Antibody Fv variants against an Alba-like protein

The target was a DNA/RNA-binding Alba-like domain-containing protein from Methanobacterium.

Target sequence: MIVKIGTKKAGSYIDFIKHNPCEILEILSKGFNNSKAVYVAAVMGEQGYNITDFNICTENIGKREPLAVLKIEMRANNGSKVKFG

Starting Fv, numbered sequentially along each chain: VH: DVQLQESGPSLVKPSQTLSLTCSVTGDSISSDFWSWIRKFPGNRLEYMGYVFSSEILFYNPSLKSRISITRDTSKNQYYLDLNSVTTEDTATYYCANDELDYWGQGTLVTVSA VL: DIVLTQSPATLSVTPGNSVSLSCRASQSSMGEYHWYQQKSHESPRLLIKAISERMSGIPSRFSGSGSGTDFTLSINSVETEDFGMYFCQQELSSAVTFGGGTKLEIK

Backbone model:
Amino acid sequence: MIVKIGTKKAGSYIDFIKHNPCEILEILSKGFNNSKAVYVAAVMGEQGYNITDFNICTENIGKREPLAVLKIEMRANNGSKVKFG
Amino acid sequence: DVQLQESGPSLVKPSQTLSLTCSVTGDSISSDFWSWIRKFPGNRLEYMGYVFSSEILFYNPSLKSRISITRDTSKNQYYLDLNSVTTEDTATYYCANDELDYWGQGTLVTVSA
Amino acid sequence: DIVLTQSPATLSVTPGNSVSLSCRASQSSMGEYHWYQQKSHESPRLLIKAISERMSGIPSRFSGSGSGTDFTLSINSVETEDFGMYFCQQELSSAVTFGGGTKLEIK
């Protein structure tokens, strides 16, 4: 599932992911939304996802500031609850 | 100001690939995500997907593996390829920026034998 | 998947009167909602962003409201230039969905 972080509050994206559980979660963001994407990923890490890839892309656009784009790939820990035992 | 312009054939035969180009002026395509949208006869709009790079893109699941959106930063253009078209793919095709506040003028593509 | 149902499909109005256009989501979500106008032979134009935020250059007679599953575009004192199609659009993540549209026409 691909979640592109926009201008909504982080809680909105977190709630969306909780209501749409998936095995592979990809969080995308650009510019000022990148800090929000990191926060969403950290929260989802507490919700049974693990970061499997973390990519920062920048584009050399000449006279403009480079656009920083973040791609965080996460995988669900398992298909069922894990008990310590 | 950002301006977008669609170009490509207006008539495509069934089973062929529909290929369109969006030319962007007033901004670099490297600075944003870029979208394709189509409007069917009867005024139904469908979001087709977006591209940022070959590794960072999204395709509407309704189009499954038929769609490809690519870009060429040296030409400041991005592209739509829609494979195996049928008459149901007849629509006006729009390119647009990420926030959908800048749109091209649209190009009507008719799929007909 | 979210379905956006716009009603009515066609709305006939005499210029000078006020109207409300409805957009209903099939389920509650944390999605963001937007409104577009499309006149004949033109591209869609973003009118209202994020439920109620009017875009620059959009007349103050346009306003948006709503919450949950029910969203409304209001046009106070409709002018002849306002006739055309109106679409609501929901986005959350990469999922972007448009409503079926409401045609605003002269009565």

All structures and binding outcomes described here came from prediction, and none was measured.

The first mutant, VH Y50F + VL S29D + VL E32D, was predicted to bind better than the starting Fv and became the current lead. VH Phe50 lay against target Lys4 and Leu28 just as the tyrosine had, so the hydroxyl appeared dispensable. VL position 29 made no lasting contact with either side chain. The shorter VL Asp32 still touched target Lys8 but gave up the glutamate's salt bridge to it, and VL Gly31 lost a backbone hydrogen bond to the same lysine. These contacts did not explain the gain.

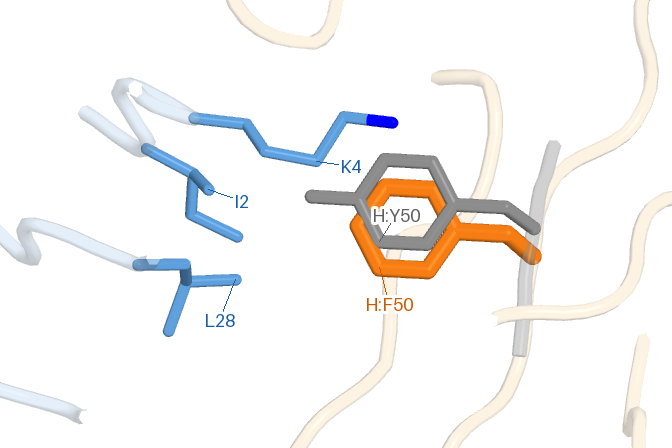
VH Y50F beside target Ile2, Lys4 and Leu28, with the old side chain in gray, the new one in orange and target residues in blue. Only one of the repeated predictions is pictured each time, with dashes for its possible hydrogen bonds; the text goes by what most predictions agree on, which may be fewer bonds.

VL L92F + VL S93V left predicted affinity about the same, and the current lead stayed. In CDR-L3, Phe92 met target Phe16 as the leucine had, while Val93 took over the serine's contacts with target Val3 and Phe16. The more hydrophobic or aromatic side chains found no new partners, and a few contacts elsewhere lapsed, including the salt bridge from VH Arg71 to target Glu59.

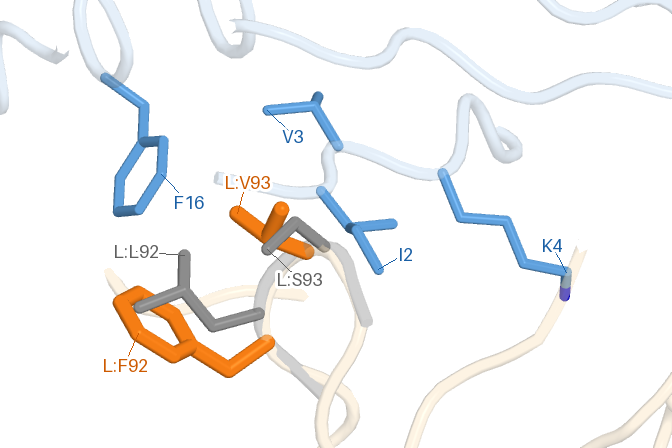
VL L92F + VL S93V with target Ile2, Val3, Lys4 and Phe16.

The mutant VH S30D + VH D32I was far less likely to bind, by the model, which could not place it reliably on the target. VH Ser30 had hydrogen-bonded to target Glu59, and VH Asp32 had formed a salt bridge with target Lys30. One swap would have brought a negative charge toward a carboxylate, and the other removed a lysine's counter-charge. Either could have been responsible.

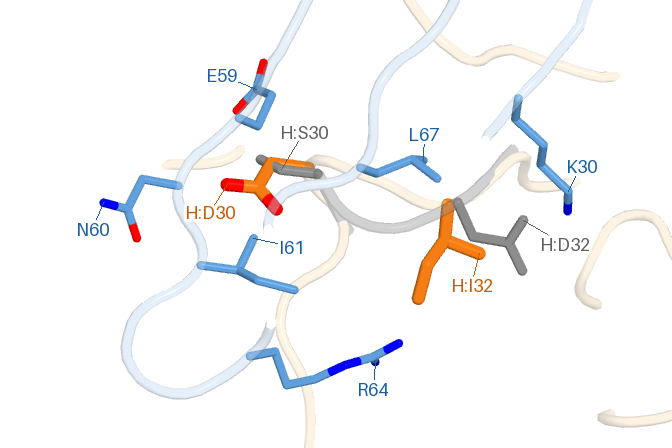
VH S30D + VH D32I laid onto the earlier design's pose, near target Lys30, Glu59, Ile61 and Arg64.

VL S93V + VL S94G was predicted to boost binding and took over as the current lead. Val93 now reached target Tyr13 as well as Val3 and Phe16, and its backbone hydrogen-bonded to that of target Lys4. Gly94 gave up the serine's contact with target Ile2 and only grazed Lys4, while VL Met30 gained a contact with target Phe16. The backbone bond had not appeared when Val93 was paired with Phe92 and Ser94. The flexible glycine may therefore have let the loop settle against the target strand, in a position that suited valine's strand-favoring, branched side chain.

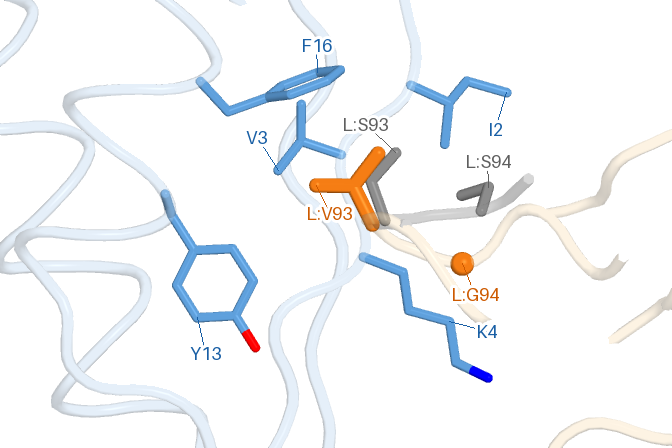
VL S93V + VL S94G with target Ile2, Val3, Lys4, Tyr13 and Phe16.

Predicted affinity was lower for VH D27L + VH F33I + VH F50L. Leu27 could not replace the aspartate's salt bridge to target Arg64 and found no stable partner. Ile33 kept target Val69 and Leu50 kept target Leu28, but both lost target Lys4. An aromatic ring offers a broad face to a lysine's hydrocarbon stem, which the smaller side chains apparently could not match. Contacts gained along CDR-H2 did not compensate.

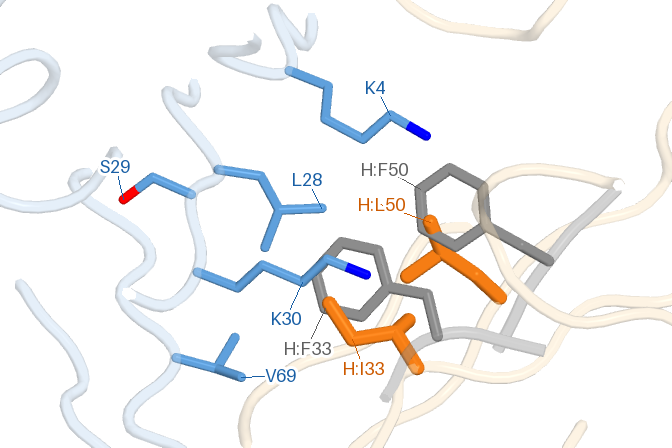
VH F33I + VH F50L with target Lys4, Leu28, Ser29, Lys30 and Val69.

VH E99L + VL D32T + VL G94H was predicted to bind far worse. VH Glu99 had formed a salt bridge with target Lys30, whereas the leucine made no lasting contact. VL Thr32 stayed against target Lys8 but had no charge to offer it. VL His94 touched target Ile2 and hydrogen-bonded to its backbone. Removing acids from beside lysines was a plausible cause, though the loss of glycine's flexibility could also have contributed.

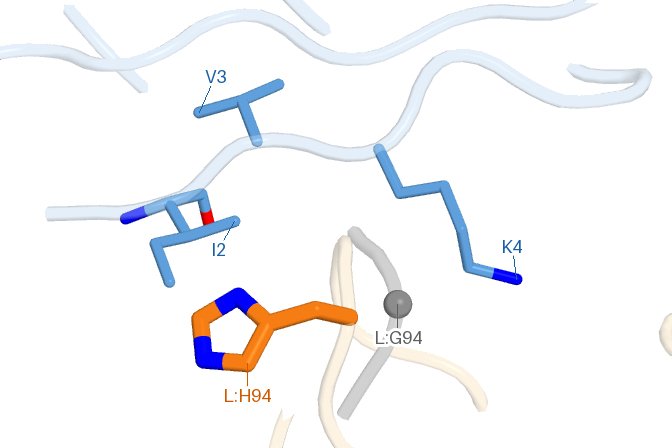
VL G94H with target Ile2, Val3 and Lys4.

With VH E55V + VH I56L, predicted binding was essentially unchanged, and neither swap was kept. Position 55 bonded to target Lys71 through its backbone, which valine could do as well as glutamate. Leu56 retained target Val69 and Lys71 and traded Leu28 for Cys57, apparently an even exchange of hydrophobic contacts.

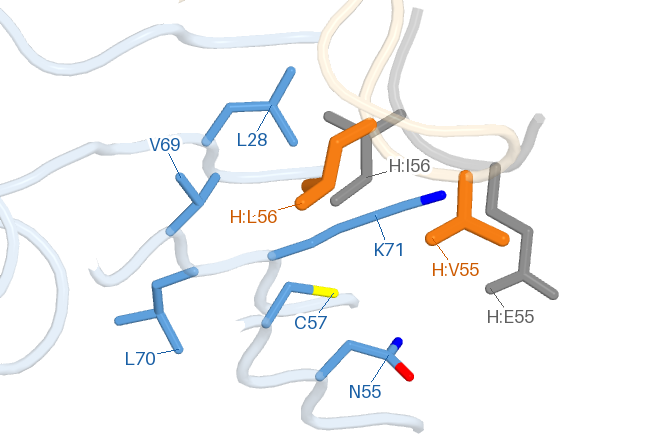
VH E55V + VH I56L with target Leu28, Cys57, Val69 and Lys71.

The swaps VH I56R + VL M30S were predicted to diminish binding. VH Arg56 gained a hydrogen bond to target Asn55, but it lost target Leu28 and brought a positive charge alongside Lys71. VL Ser30 preserved the backbone bond to target Lys8 but no longer reached the Ser12, Tyr13 and Phe16 surface that the methionine had covered. Both swaps exchanged nonpolar contact for a polar group, and their effects could not be separated.

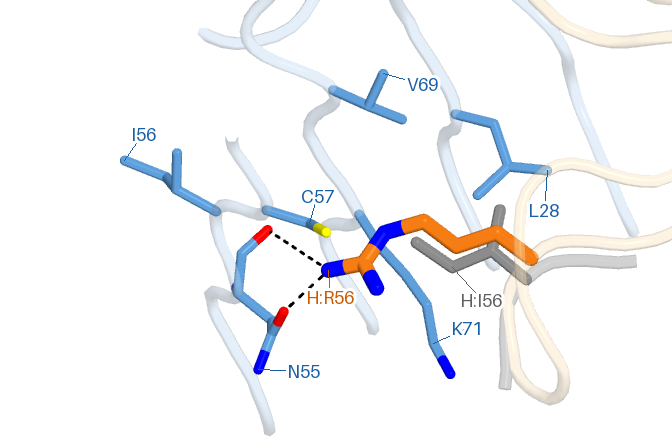
VH I56R among target Leu28, Asn55, Cys57, Val69 and Lys71.

The mutant VH I56L + VL D32A was less likely to bind, by the model. VH Leu56 held target Leu28 and Lys71 but lost Val69. VL Ala32 still touched target Lys8, while nearby VL Met30 slipped off target Ser12 and Phe16. Since I56L had been tolerated alongside E55V, suspicion fell on the alanine, which removed a negative charge next to the lysine. The different companion swaps kept this an inference.

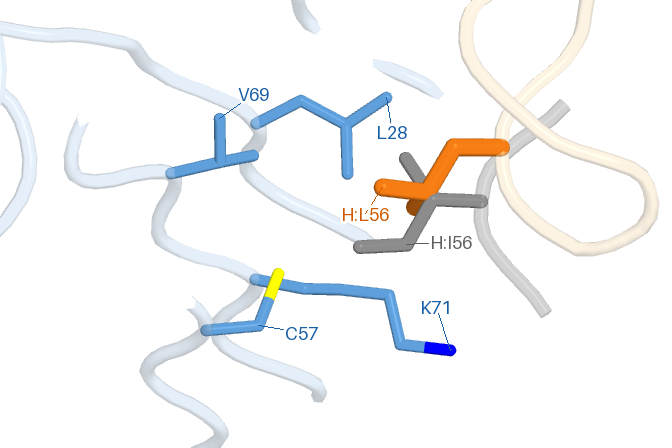
VH I56L with target Leu28, Cys57, Val69 and Lys71.

VH F33Y + VL G31N also had lower predicted affinity. VH Tyr33 kept the phenylalanine's contacts with target Lys4 and Val69 and added a hydrogen bond to the backbone of target Ser29. VL Asn31, like the glycine, only brushed target Lys8. The contacts gave no clear reason for the decline, although burying a hydroxyl or restricting a glycine's backbone can each carry a cost.

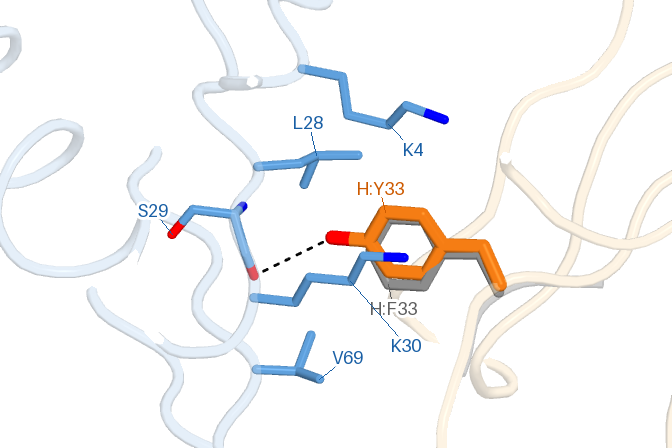
VH F33Y with target Lys4, Leu28, Ser29, Lys30 and Val69.

VH D32S + VL L92F was predicted to bind better and became the current lead. VH Ser32 gave up the salt bridge to target Lys30 and hydrogen-bonded to target Glu59 instead, while VL Phe92 spanned target Tyr13 and Phe16. The Fv shifted on the target. VH Asp27 left target Arg64 for Ile61 and the backbone of Gly62, and VH Ser31 reached target Cys57. A small neutral donor could approach Glu59 where an aspartate would be repelled. L92F had brought no gain in its earlier setting, so the benefit may have come from the serine or from the combination.

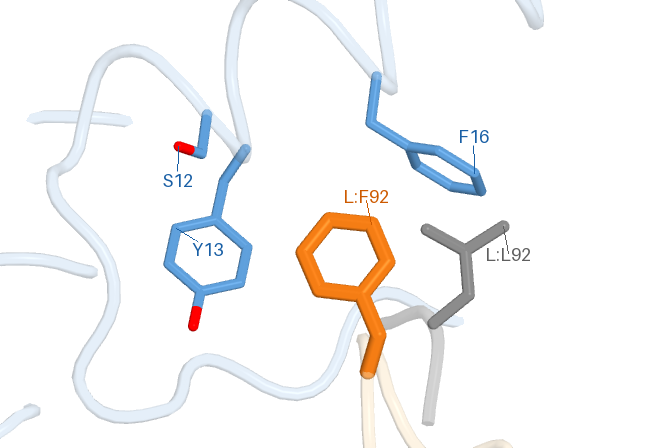
VL L92F with target Ser12, Tyr13 and Phe16.

Predicted affinity was far lower for VH S32I + VH I56L. Ile32 could not hydrogen-bond to target Glu59 and lay against Ile61 instead. VH Phe33 lost target Lys4, and VH Glu99 lost a salt bridge to target Arg64. Leu56, meanwhile, kept the isoleucine's partners and added target Ile2. The bulky, nonpolar residue at VH position 32 was the likelier cause, as it had also featured in an earlier mutant with a steep predicted loss.

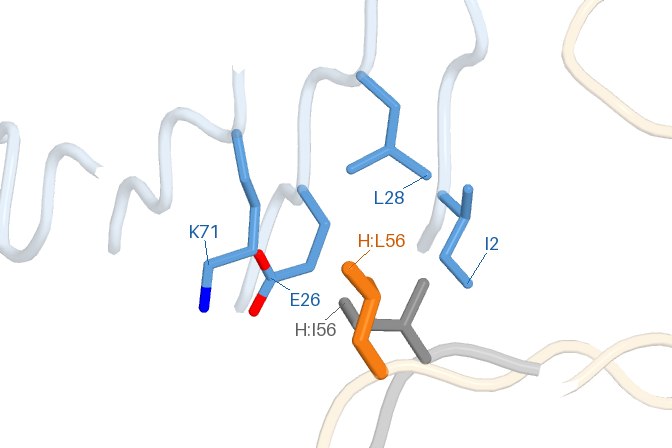
VH I56L with target Ile2, Glu26, Leu28 and Lys71.

VH L57M + VL F92H + VL V93K was far less likely to bind, by the model, and yielded no dependable complex. VH Leu57 had only grazed target Ile2, but VL Phe92 and Val93 had together covered target Val3, Tyr13 and Phe16. A polar ring and a charged side chain probably suited that hydrophobic patch poorly, particularly with target Lys4 close by.

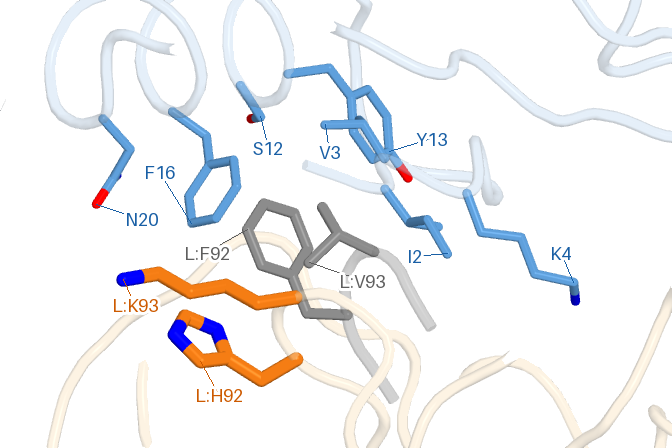
VL F92H + VL V93K laid onto the earlier design's pose, near target Val3, Lys4, Tyr13 and Phe16.

The pair VH S32D + VH L57I was predicted to diminish binding sharply. Ile57 was as marginal to target Ile2 as the leucine had been. The restored Asp32 left target Glu59 and formed salt bridges with Lys30 and Arg64, and the pose shifted again. VH Asp27 returned to Arg64, abandoning target Ile61 and Gly62, and VH Ser31 lost target Cys57. This near reversal suggested that VH position 32 governed the pose, and that added salt bridges did not guarantee a better fit.

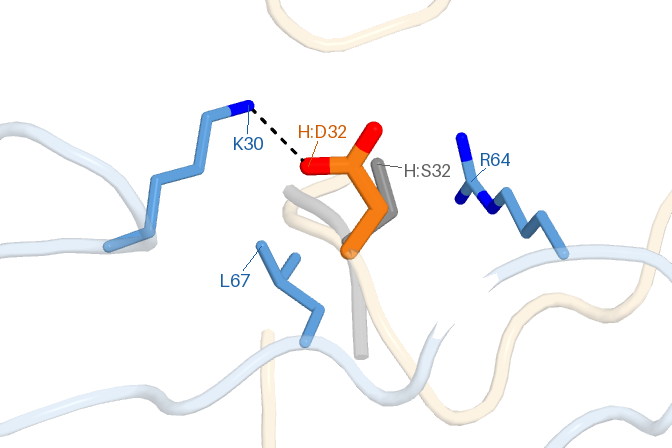
VH S32D near target Lys30, Arg64 and Leu67, with the old binder laid onto the new pose.

VH D27P + VH L57F had higher predicted affinity and became the current lead. Pro27 lost the hydrogen bond to the backbone of target Gly62 but stayed against Ile61. Phe57 still only skimmed target Ile2. Elsewhere, VH Phe33 regained target Val69 and VL Asp32 lost touch with target Thr7. With position 27 no longer paired with Arg64, a rigid nonpolar ring may have suited Ile61 better than an acid did, but neither swap was tested alone.

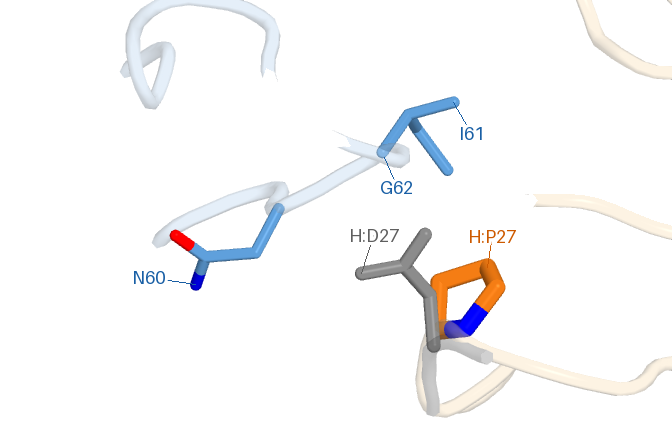
VH D27P with target Asn60, Ile61 and Gly62.

VH N97V + VL F92Y was predicted to bind worse. VH Val97 made firmer contact with target Ile61 than the asparagine had, but VH Tyr102 lost target Arg64. VL Tyr92 hydrogen-bonded to the backbone of target Ser12 and kept Phe16 while losing Tyr13. Satisfying the hydroxyl may have drawn the ring away from its aromatic neighbor, although the valine could not be excluded as the cause.

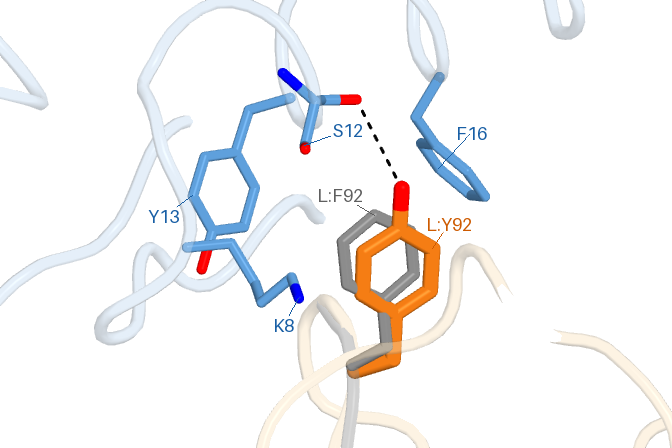
VL F92Y with target Lys8, Ser12, Tyr13 and Phe16.

VH S53N + VL M30V made no appreciable difference to predicted binding, and the current lead was retained. Neither position held a lasting contact before or after. VL Met30 had once covered target Ser12, Tyr13 and Phe16, but VL Phe92 now occupied that surface, which probably left the methionine replaceable.

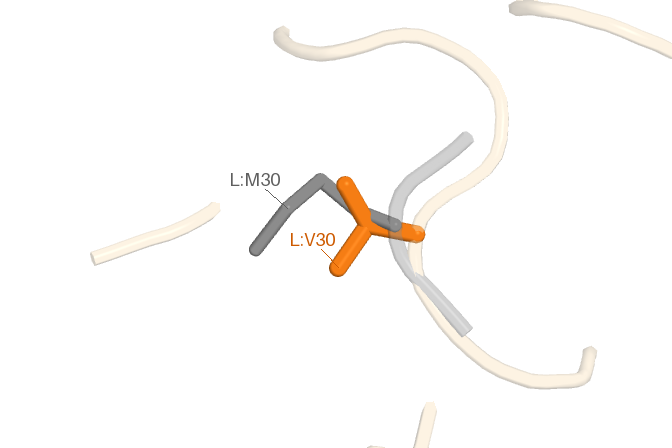
VL M30V, with no target residue close enough to be drawn.

Predicted affinity was lower with VL D29S + VL G31S. Position 29 remained out of steady contact, and Ser31 gained a backbone hydrogen bond to target Lys8, so the contacts did not account for the result. Both mutants that replaced VL Gly31 fared worse, hinting that the loop favored glycine, though the loss of negative charge near Lys8 might also have mattered.

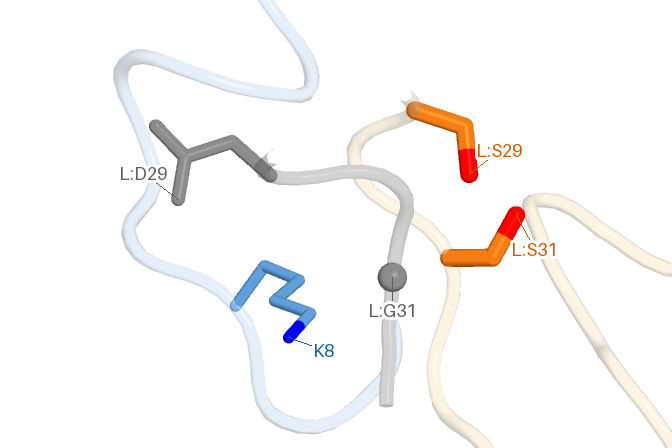
VL D29S + VL G31S with target Lys8.

The best design overall was thus the lead established by VH D27P + VH L57F. It carried VH D27P + D32S + Y50F + L57F and VL S29D + E32D + L92F + S93V + S94G, and it was predicted to bind far better than the starting Fv, with a confidently modelled interface.

Final Fv: VH: DVQLQESGPSLVKPSQTLSLTCSVTGPSISSSFWSWIRKFPGNRLEYMGFVFSSEIFFYNPSLKSRISITRDTSKNQYYLDLNSVTTEDTATYYCANDELDYWGQGTLVTVSA VL: DIVLTQSPATLSVTPGNSVSLSCRASQSDMGDYHWYQQKSHESPRLLIKAISERMSGIPSRFSGSGSGTDFTLSINSVETEDFGMYFCQQEFVGAVTFGGGTKLEIK

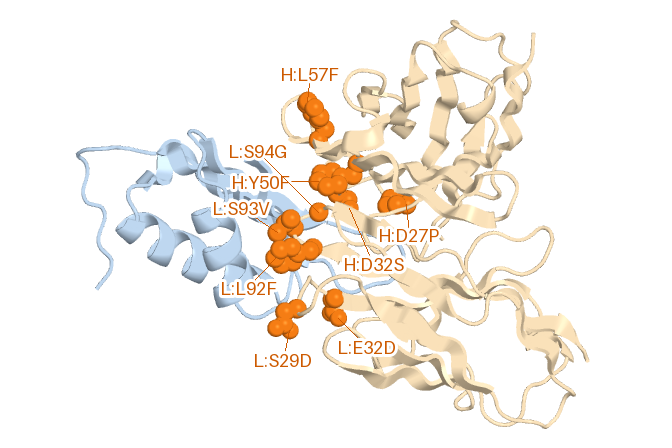
The whole final complex, with the target in pale blue, the binder in pale orange and side chains that differ from the start as orange spheres.

Taken together, the predictions favored hydrophobic cover for target Val3, Tyr13 and Phe16, supplied by VL Phe92 and Val93, with Gly94 beside the backbone bond to target Lys4. On the target's strands, they favored phenylalanines at VH 33 and 50 against Lys4, and an aliphatic residue at VH 56 against Leu28 and Lys71. Target Glu59 was best met by a small hydrogen-bond donor, VH Ser32, and target Ile61 by nonpolar surface from VH Val2, Pro27, Trp34 and Tyr102. Acids faced the basic residues: VH Asp98 paired with target Lys4 and Lys30, VH Glu99 with Lys30 and VH Asp101 with Arg64, although Asp98 and Glu99 also lay near the like charge of Glu59. In CDR-L1, the better designs kept Gly31 and Asp32 near target Thr7 and Lys8.

The predictions argued against isoleucine or a return to aspartate at VH 32, polar or charged replacements at VL 92 and 93, smaller side chains at VH 33 and 50, and removal of the acids at VH 99 and VL 32. Because the swaps always came in groups, these preferences were inferences. Repeatedly, a new hydrogen bond or salt bridge failed to improve predicted binding when the surrounding fit was disturbed.